# Minibinder variants against a DUF1508 domain-containing protein

An arginine stands out on the strands of the target, a DUF1508 domain-containing protein from Dactylosporangium: it hydrogen-bonds to both the backbone and a serine of the starting 69-residue minibinder. All structures and binding outcomes here are computed predictions, and experiments might show something different.

Target sequence: MPQVRIQVLCGPAAVHPHRMGRSAPAGAGDWYAWRLIGANNHELGRSARSFGSYRQALDAFAELRAGADRLVRRPVHDRSTGRWGWRLELGGVAVAASGRWYQRDQDSLLSAAKFVELTAGAEPAESVVALQSRR

Starting binder: QITEEEAKKLFKDFYEELKKAYDNGKLVDEAAEKFIKKAQKKYPGVPNLKEKLDFLKNSFKMEAAEAEQ

Predicted complex (target, then binder):
């Protein structure tokens, strides 16, 4: 039965998702981030930052879920394509972001609302998904 | 299959290509699409390669758009 779930991703320090392709500082280890995946296997949203461990990523999601009523949406406009995305803030700190772009801000807003609604029933996925192969 | 070192290089090269496109005022999505097609041909047995690279591309775009606001 497909469910709304939290998928934790990890990757090497050299490829950090929240630094616009910049290398991580020397001595930095692997990074972790979470995604909320809908029942249709589409991403509903993702963490706005990365974390130093699997536990930290899950704890950050739990904090977001506990503060769902206090989340504030900020629209994000991609001027190169004219499309829209969103970020969510909790206490002035970005905690989540959209993983895709929408033609209209209204669609982006509805997507953020759906993300918030569906956080309540999300369960952790069985395993971490590494961006590089692991054997 | 892809080795860990090959994967690290692939993802690093991907980000460098996105940054190059961004810095030169070119569409990041087009640069990503071209790279992903080549990567899929070079590593056809890597599961979810497009999804993994798309995750990184959209993270890049979100940060770039946020920085411009």
């Amino acid at each position: 039965m497909p469910q709304v779930r939290i998928q934790v991703l990890c990757g090497p320090a050299a490829v950090h998702p929240h630094r616009m392709g910049r290398s991580a500082p020397a001595g930095a280890g692997d990074w972790y981030a979470w995604r909320l995946i809908g029942a249709n296997n589409h991403e509903l949203g993702r963490s706005a930052r990365s974390f130093g461990s699997y536990r930290q990523a899950l704890d950050a999601f739990a904090e977001l879920r506990a503060g769902a009523d206090r989340l504030v949406r900020r629209p994000v406009h991609d001027r190169s394509t004219g499309r829209w995305g969103w970020r969510l803030e909790l206490g002035g700190v970005a905690v989540a972001a959209s993983g895709r772009w929408y033609q209209r801000d209204q669609d982006s807003l509805l997507s953020a609302a759906k993300f918030v609604e569906l956080t309540a029933g999300a369960e952790p996925a069985e395993s971490v998904v590494a961006l590089q192969s692991r054997r | 299959q892809i080795t860990e070192e090959e994967a690290k290089k692939l993802f690093k090269d991907f980000y460098e290509e996105l940054k190059k496109a961004y810095d030169n005022g070119k569409l990041v999505d087009e640069a990503a699409e071209k790279f992903i097609k080549k990567a899929q041909k070079k590593y056809p047995g890597v599961p979810n390669l497009k999804e993994k690279l798309d995750f990184l591309k959209n993270s890049f775009k979100m940060e770039a758009a946020e920085a411009e606001q």

That arginine is target Arg46. Binder helix 3 runs past it, from target Leu131 to Arg87, while helix 1 meets the target loop around Val15 and Met20. Each step mutates the current lead, the best binder so far, beginning with the starting design.

1. With p.Phe60Val in helix 3, predicted affinity is about the same. Phe60 rests against target Met20, which the shorter valine no longer holds steadily. The contact appears dispensable in this setting, and the starting design remains the current lead.

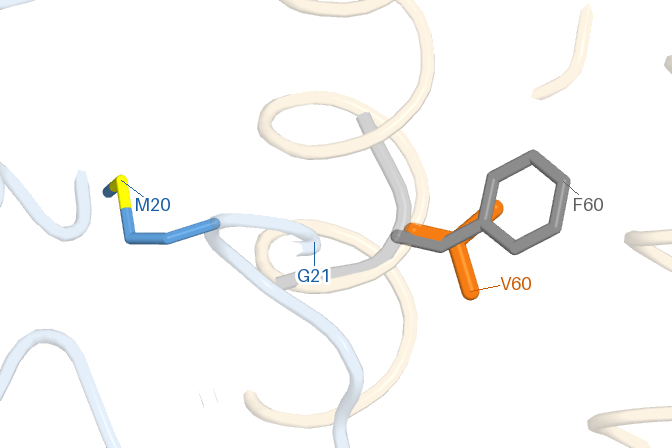
The p.Phe60Val site with target Met20 and Gly21, showing the old side chain in gray, the new one in orange and target residues in blue. The close-ups each come from a single predicted structure, whose polar contacts are dashed; only those that persist from model to model count as bonds in the text.

2. Predicted affinity falls sharply when p.Phe55Asp and p.Ala64Met enter helix 3 together. Phe55 lies against target Leu9, Arg35, Arg46 and Leu131, whereas Ala64 only grazes target Met20. The variant cannot be placed reliably and is dropped. Trading a well-packed ring for a small, charged group is the likelier cause, although neither mutation is tested alone.

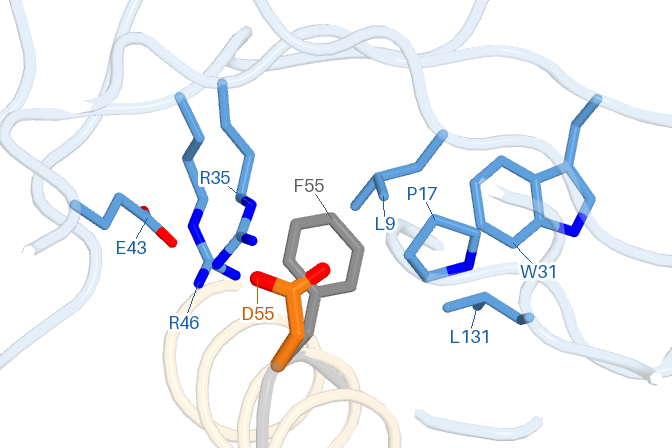
The p.Phe55Asp mutation, laid onto the earlier pose, among target Leu9, Arg35, Arg46 and Leu131.

3. The helix 3 pair p.Lys61Asn and p.Met62Glu gives far lower predicted affinity. In the current lead, Lys61 forms a salt bridge with target Asp78, and Met62 nestles among target Val76, Arg87, Ser98 and Trp101. The variant has no dependable binding pose. Losing the positive charge, forcing a carboxylate into the methionine's place, or both could be responsible.

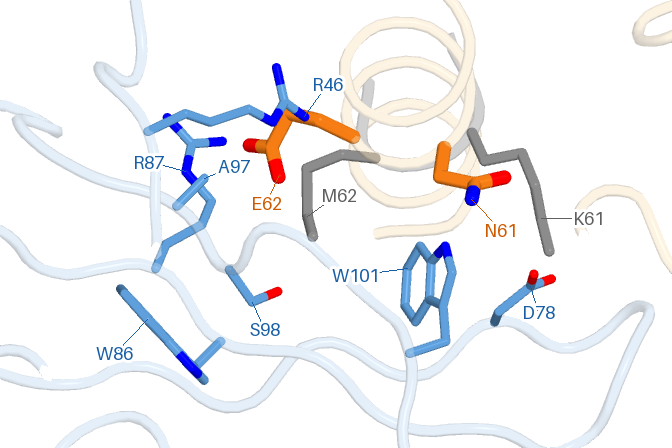
Mutations p.Lys61Asn and p.Met62Glu beside target Asp78, Arg87 and Trp101.

4. In the N-terminal loop, p.Ile2Leu leaves predicted affinity essentially unchanged. Isoleucine brushes target Ser133, and leucine is similarly tentative against Ser133 and Arg134. A conservative swap at the rim plausibly has little to alter, and it is not kept.

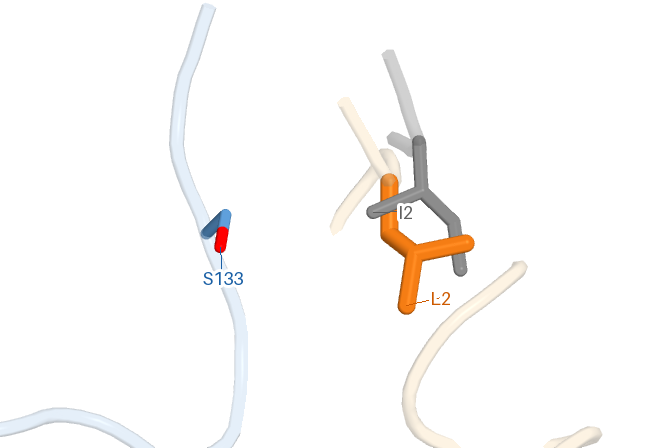
The p.Ile2Leu site next to target Ser133.

5. Predicted affinity rises with p.Phe11Leu in helix 1. Leucine retains the ring's contacts with target Val15, Leu131 and Gln132 and adds Pro12. Elsewhere, binder Glu63 gains a salt bridge to target Arg87 and loses a hydrogen bond to the target's Arg19 backbone. The smaller, more adaptable leucine may fit better between the target loops. This variant becomes the current lead.

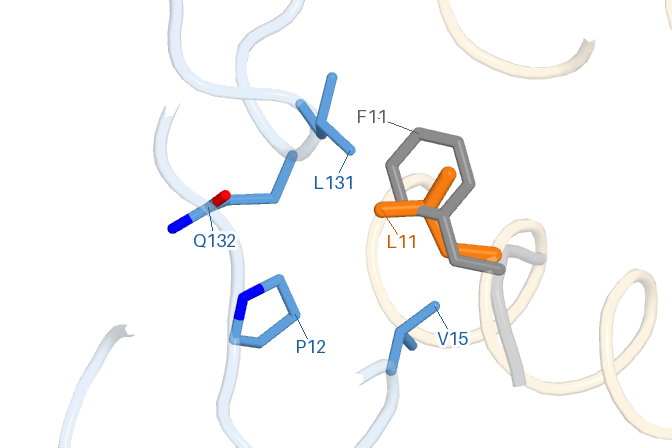
Target Pro12, Val15, Leu131 and Gln132 around p.Phe11Leu.

6. Combining p.Phe55Ile and p.Ala64Leu makes predicted affinity fall steeply. The current lead has Phe55 against the target strands and Ala64 against target Met20, but the variant's placement is too uncertain to assign contacts. Isoleucine is nonpolar, yet its branched shape may be a poor substitute for a flat ring. The bulkier Leu64 could also contribute.

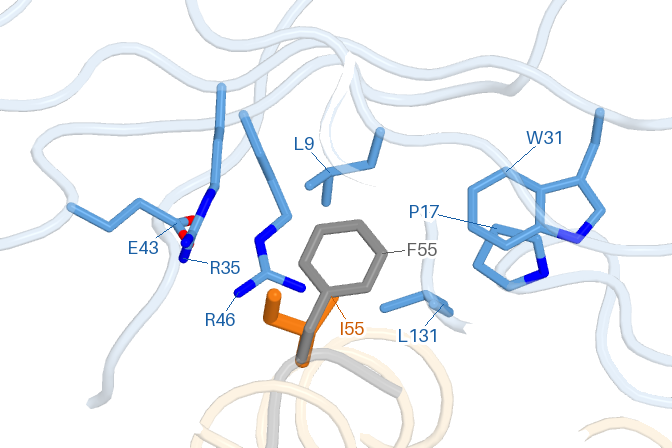
The p.Phe55Ile site with target Leu9, Trp31, Arg35 and Arg46.

7. After p.Ser59Asp in helix 3, predicted affinity is lower. Serine touches target Pro17 and hydrogen-bonds to Arg46. Aspartate keeps Pro17 but bonds instead to the side chain and backbone of target His18, forming no salt bridge with the arginine. The new bonds apparently do not repay the lost one or the cost of stripping water from a charge, so Ser59 stays.

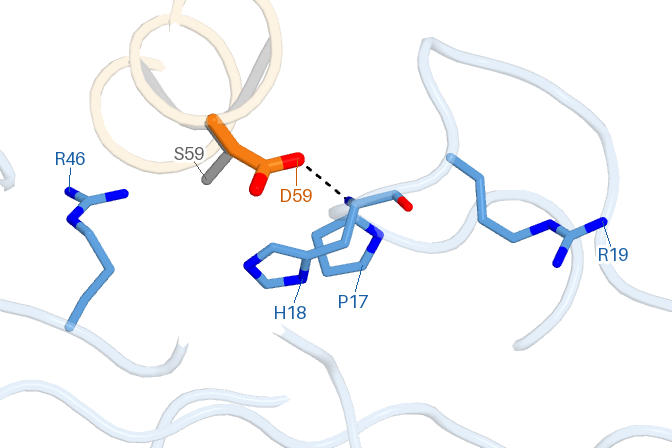
Target Pro17, His18, Arg19 and Arg46 surrounding p.Ser59Asp.

8. Late in helix 3, p.Glu66Ala yields higher predicted affinity. Glutamate contacts target Val76 and forms a salt bridge with Arg87, whereas alanine simply rests on Arg87. Binder Gln69 now reaches target Val76 and hydrogen-bonds to the backbone of Pro75 and His77. The small side chain may let the binder's tail settle against that strand, outweighing the lost ion pair. Ala66 joins Leu11 in the current lead.

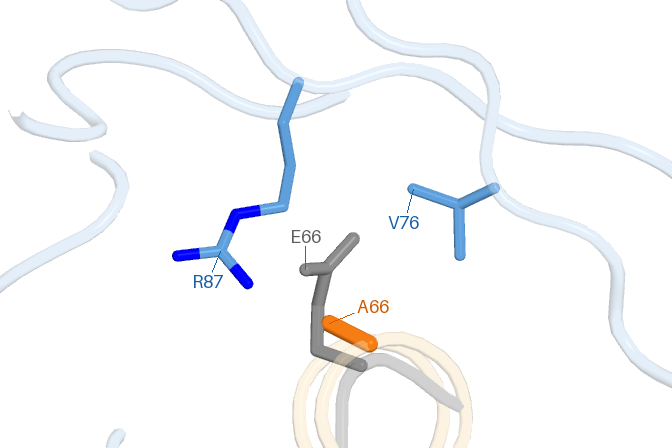
The p.Glu66Ala site facing target Val76 and Arg87.

9. Predicted affinity falls with p.Lys52Asn and p.Ala66Glu, both in helix 3. Asn52 still touches target Leu131 but lacks the lysine's hydrogen bonds to target Ser133 and the backbone of Ala130 and Arg135. Glu66 recovers its salt bridge with target Arg87. Since this reverses step 8, the glutamate could account for the decline, leaving the asparagine's effect unresolved.

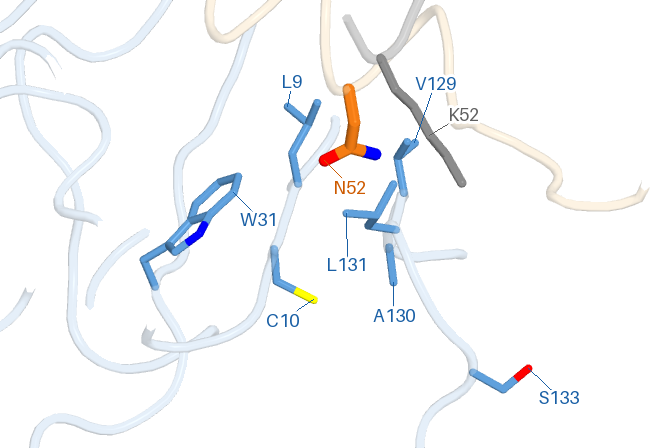
The p.Lys52Asn mutation near target Ala130, Leu131 and Ser133.

10. With p.Phe60Tyr and p.Glu63Leu in helix 3, predicted affinity is much lower. Both positions keep their partners: target Met20 for residue 60, and target His18 and Met20 for residue 63. Helix 1 loses contacts with target Gln132, but the local packing does not explain so large a drop or show which mutation causes it.

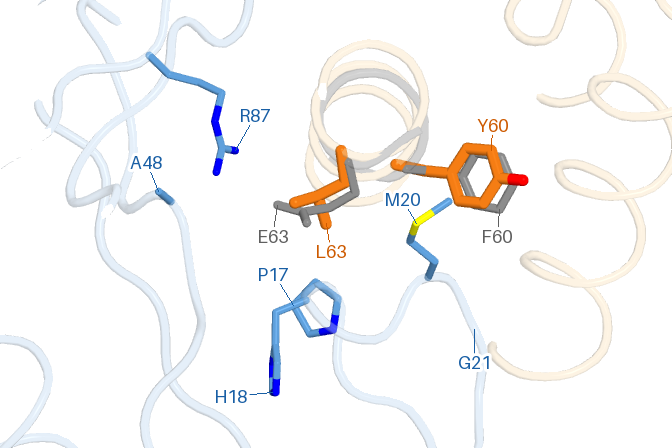
Mutations p.Phe60Tyr and p.Glu63Leu with target His18, Met20 and Arg87.

11. Predicted affinity holds steady under p.Lys12Leu in helix 1. Lysine only skims target Val15, while leucine lies against both Ala14 and Val15. The added nonpolar contact brings no evident benefit, and the current lead keeps its lysine.

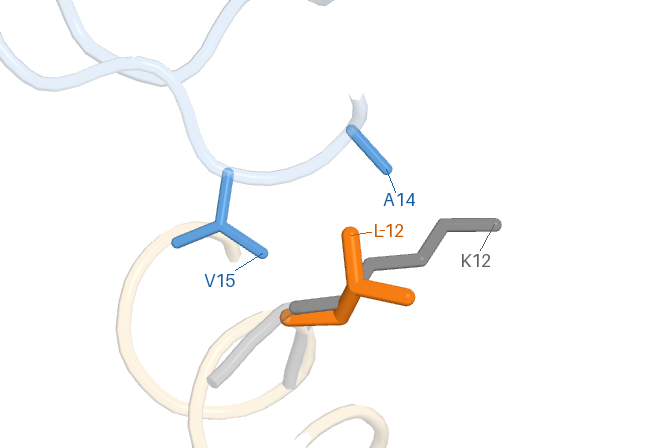
Target Ala14 and Val15 alongside p.Lys12Leu.

12. Introducing p.Leu56Lys into helix 3 produces a large fall in predicted affinity. Leucine sits against target Val15 and Leu131. Lysine leaves both for target Trp31, and the binder shifts on the surface. A charged amine is probably hard to accommodate between those nonpolar side chains, and Leu56 is retained.

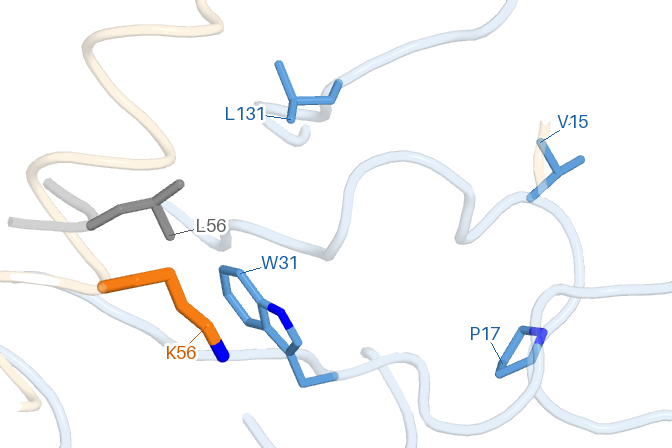
The p.Leu56Lys site among target Val15, Pro17, Trp31 and Leu131.

13. On its own, p.Ala64Val makes no clear difference to predicted affinity. Alanine contacts target Met20, which valine only grazes despite its size. The mutation is not kept. Its tolerance points toward the loss of Phe55 as the problem in steps 2 and 6, though those steps put larger residues at position 64.

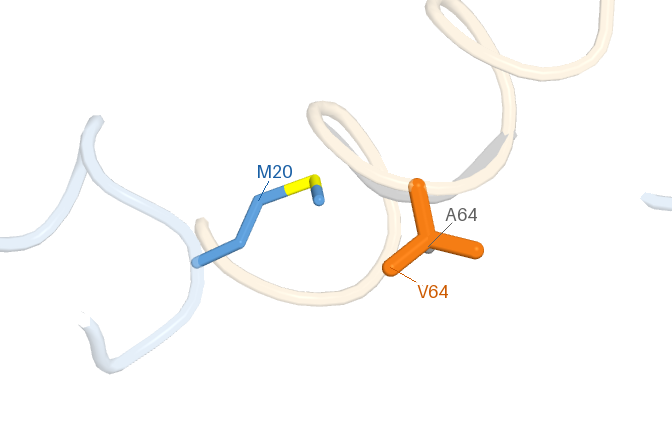
The p.Ala64Val mutation beside target Met20.

14. Predicted affinity is far lower with p.Leu11Val. Leucine spans target Val15, Leu131 and Gln132, but valine reaches only Pro12 and Val15. Together with step 5, this suggests a preferred size and shape: valine seems too short to bridge the target loops, and phenylalanine bridges them with a less comfortable fit. Leu11 stays.

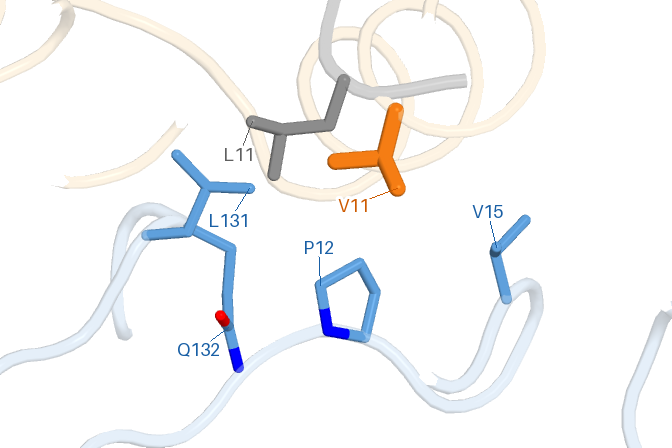
The p.Leu11Val site with target Pro12, Val15, Leu131 and Gln132.

15. For p.Asn24Ser in helix 1, predicted affinity is level with the current lead. Neither side chain makes lasting contact with the target, which fits a neutral exchange of small polar residues. The mutation is set aside.

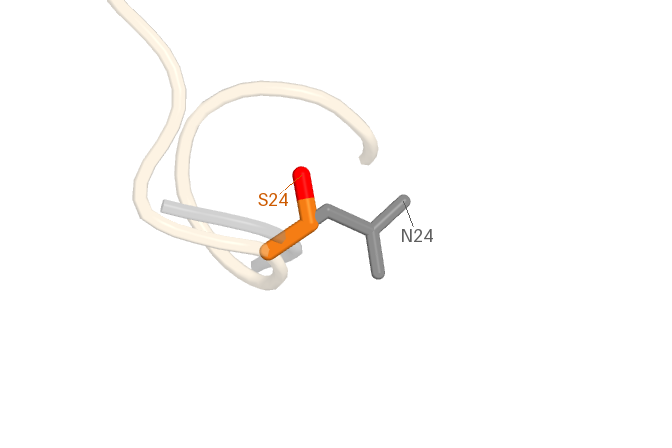
The p.Asn24Ser site, with no target residue near enough to draw.

16. When p.Phe55Arg accompanies p.Ala64Leu, predicted affinity falls heavily. In the current lead, Phe55 lies against target Leu9, Trp31, Arg35 and Arg46, and Ala64 meets target Met20. No trustworthy pose emerges for the variant. Repulsion between Arg55 and the target arginines is plausible, but Leu64 again cannot be excluded.

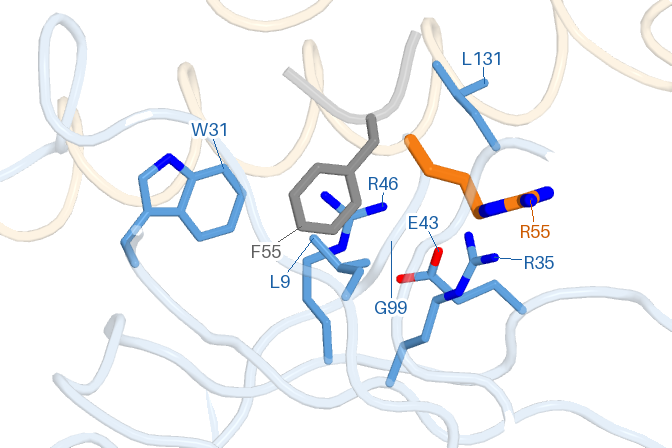
Target Leu9, Trp31, Arg35 and Arg46 around p.Phe55Arg.

17. With p.Ile2Tyr and p.Lys52Val together, predicted affinity rises. Residue 2 gives up target Arg134 for a glancing contact with Leu131. Val52 loses the lysine's hydrogen bonds to the target's tail, keeps target Leu131 and adds Trp31, while binder Tyr15 gains a hydrogen bond to the backbone of target Pro17. Better nonpolar packing at position 52 is a reasonable explanation, though neither mutation is isolated. Both pass into the current lead.

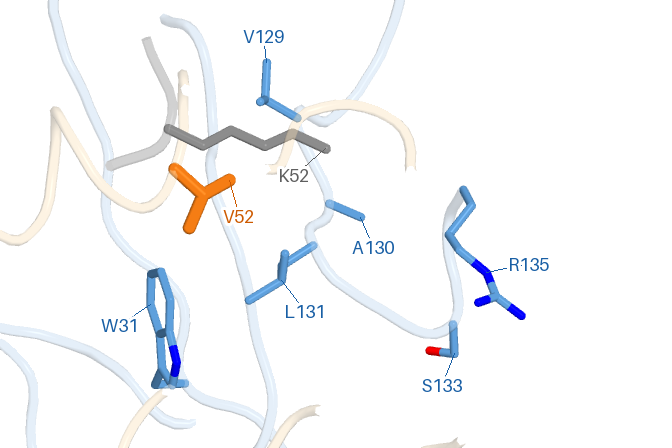
The p.Lys52Val mutation with target Trp31, Ala130, Leu131 and Arg135.

18. At the C terminus, p.Gln69Met leaves predicted affinity about where it is. Methionine preserves contact with target Val76 but loses the hydrogen bonds to the backbone of Pro75 and His77. Those bonds therefore seem replaceable and may not be the source of the gain in step 8. Gln69 remains.

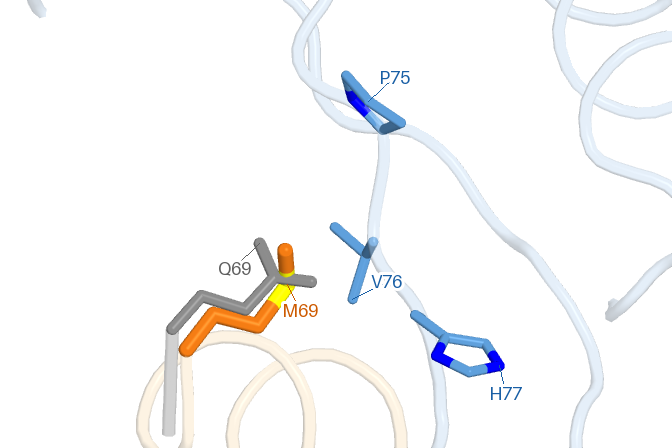
The p.Gln69Met site along target Pro75, Val76 and His77.

The best design of the series comes from step 17 and carries p.Ile2Tyr, p.Phe11Leu, p.Lys52Val and p.Glu66Ala. Its predicted affinity is far higher than that of the starting binder, and its interface is modelled with confidence.

Final binder: QYTEEEAKKLLKDFYEELKKAYDNGKLVDEAAEKFIKKAQKKYPGVPNLKEVLDFLKNSFKMEAAAAEQ

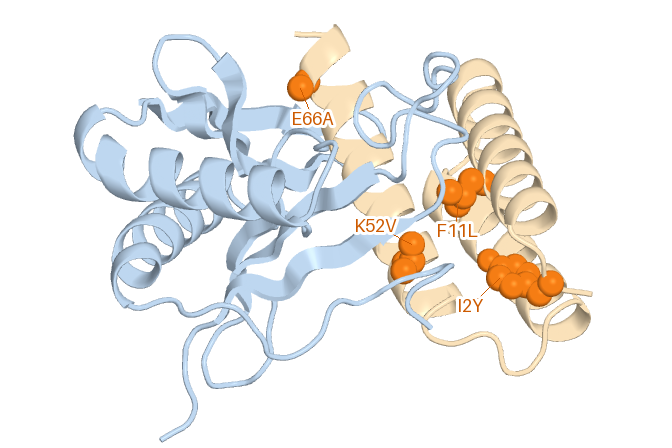
The final complex, with the target in pale blue, the binder in pale orange and side chains that differ from the start as orange spheres.

The predictions favor a binder with a well-fitted nonpolar core. On helix 3, this means Phe55 against target Leu9, Ala33, Arg35 and Arg46, with Leu56 beside target Pro17 and Trp31. On helix 1, position 11 does best with leucine, which reaches target Pro12 and Leu131. Binder Val52 extends the patch over target Trp31 and Leu131, though its benefit is seen only together with Tyr2.

Farther along helix 3, the predictions favor a small, neutral Ser59 bonded to target Arg46 and a compact Ala66 against target Val76 and Arg87. Binder Lys61 and Met62, both touching target Trp101, are best preserved as a pair. Binder positions 12, 24, 64 and 69 tolerate the single mutations tried, as do positions 2 and 60.

The changes to avoid are replacing the ring at binder position 55, placing lysine at 56 or aspartate at 59, shortening residue 11 to valine, and combining Asn61 with Glu62 or Tyr60 with Leu63. On this surface, predicted affinity appears to depend more on side-chain fit than on additional salt bridges or hydrogen bonds.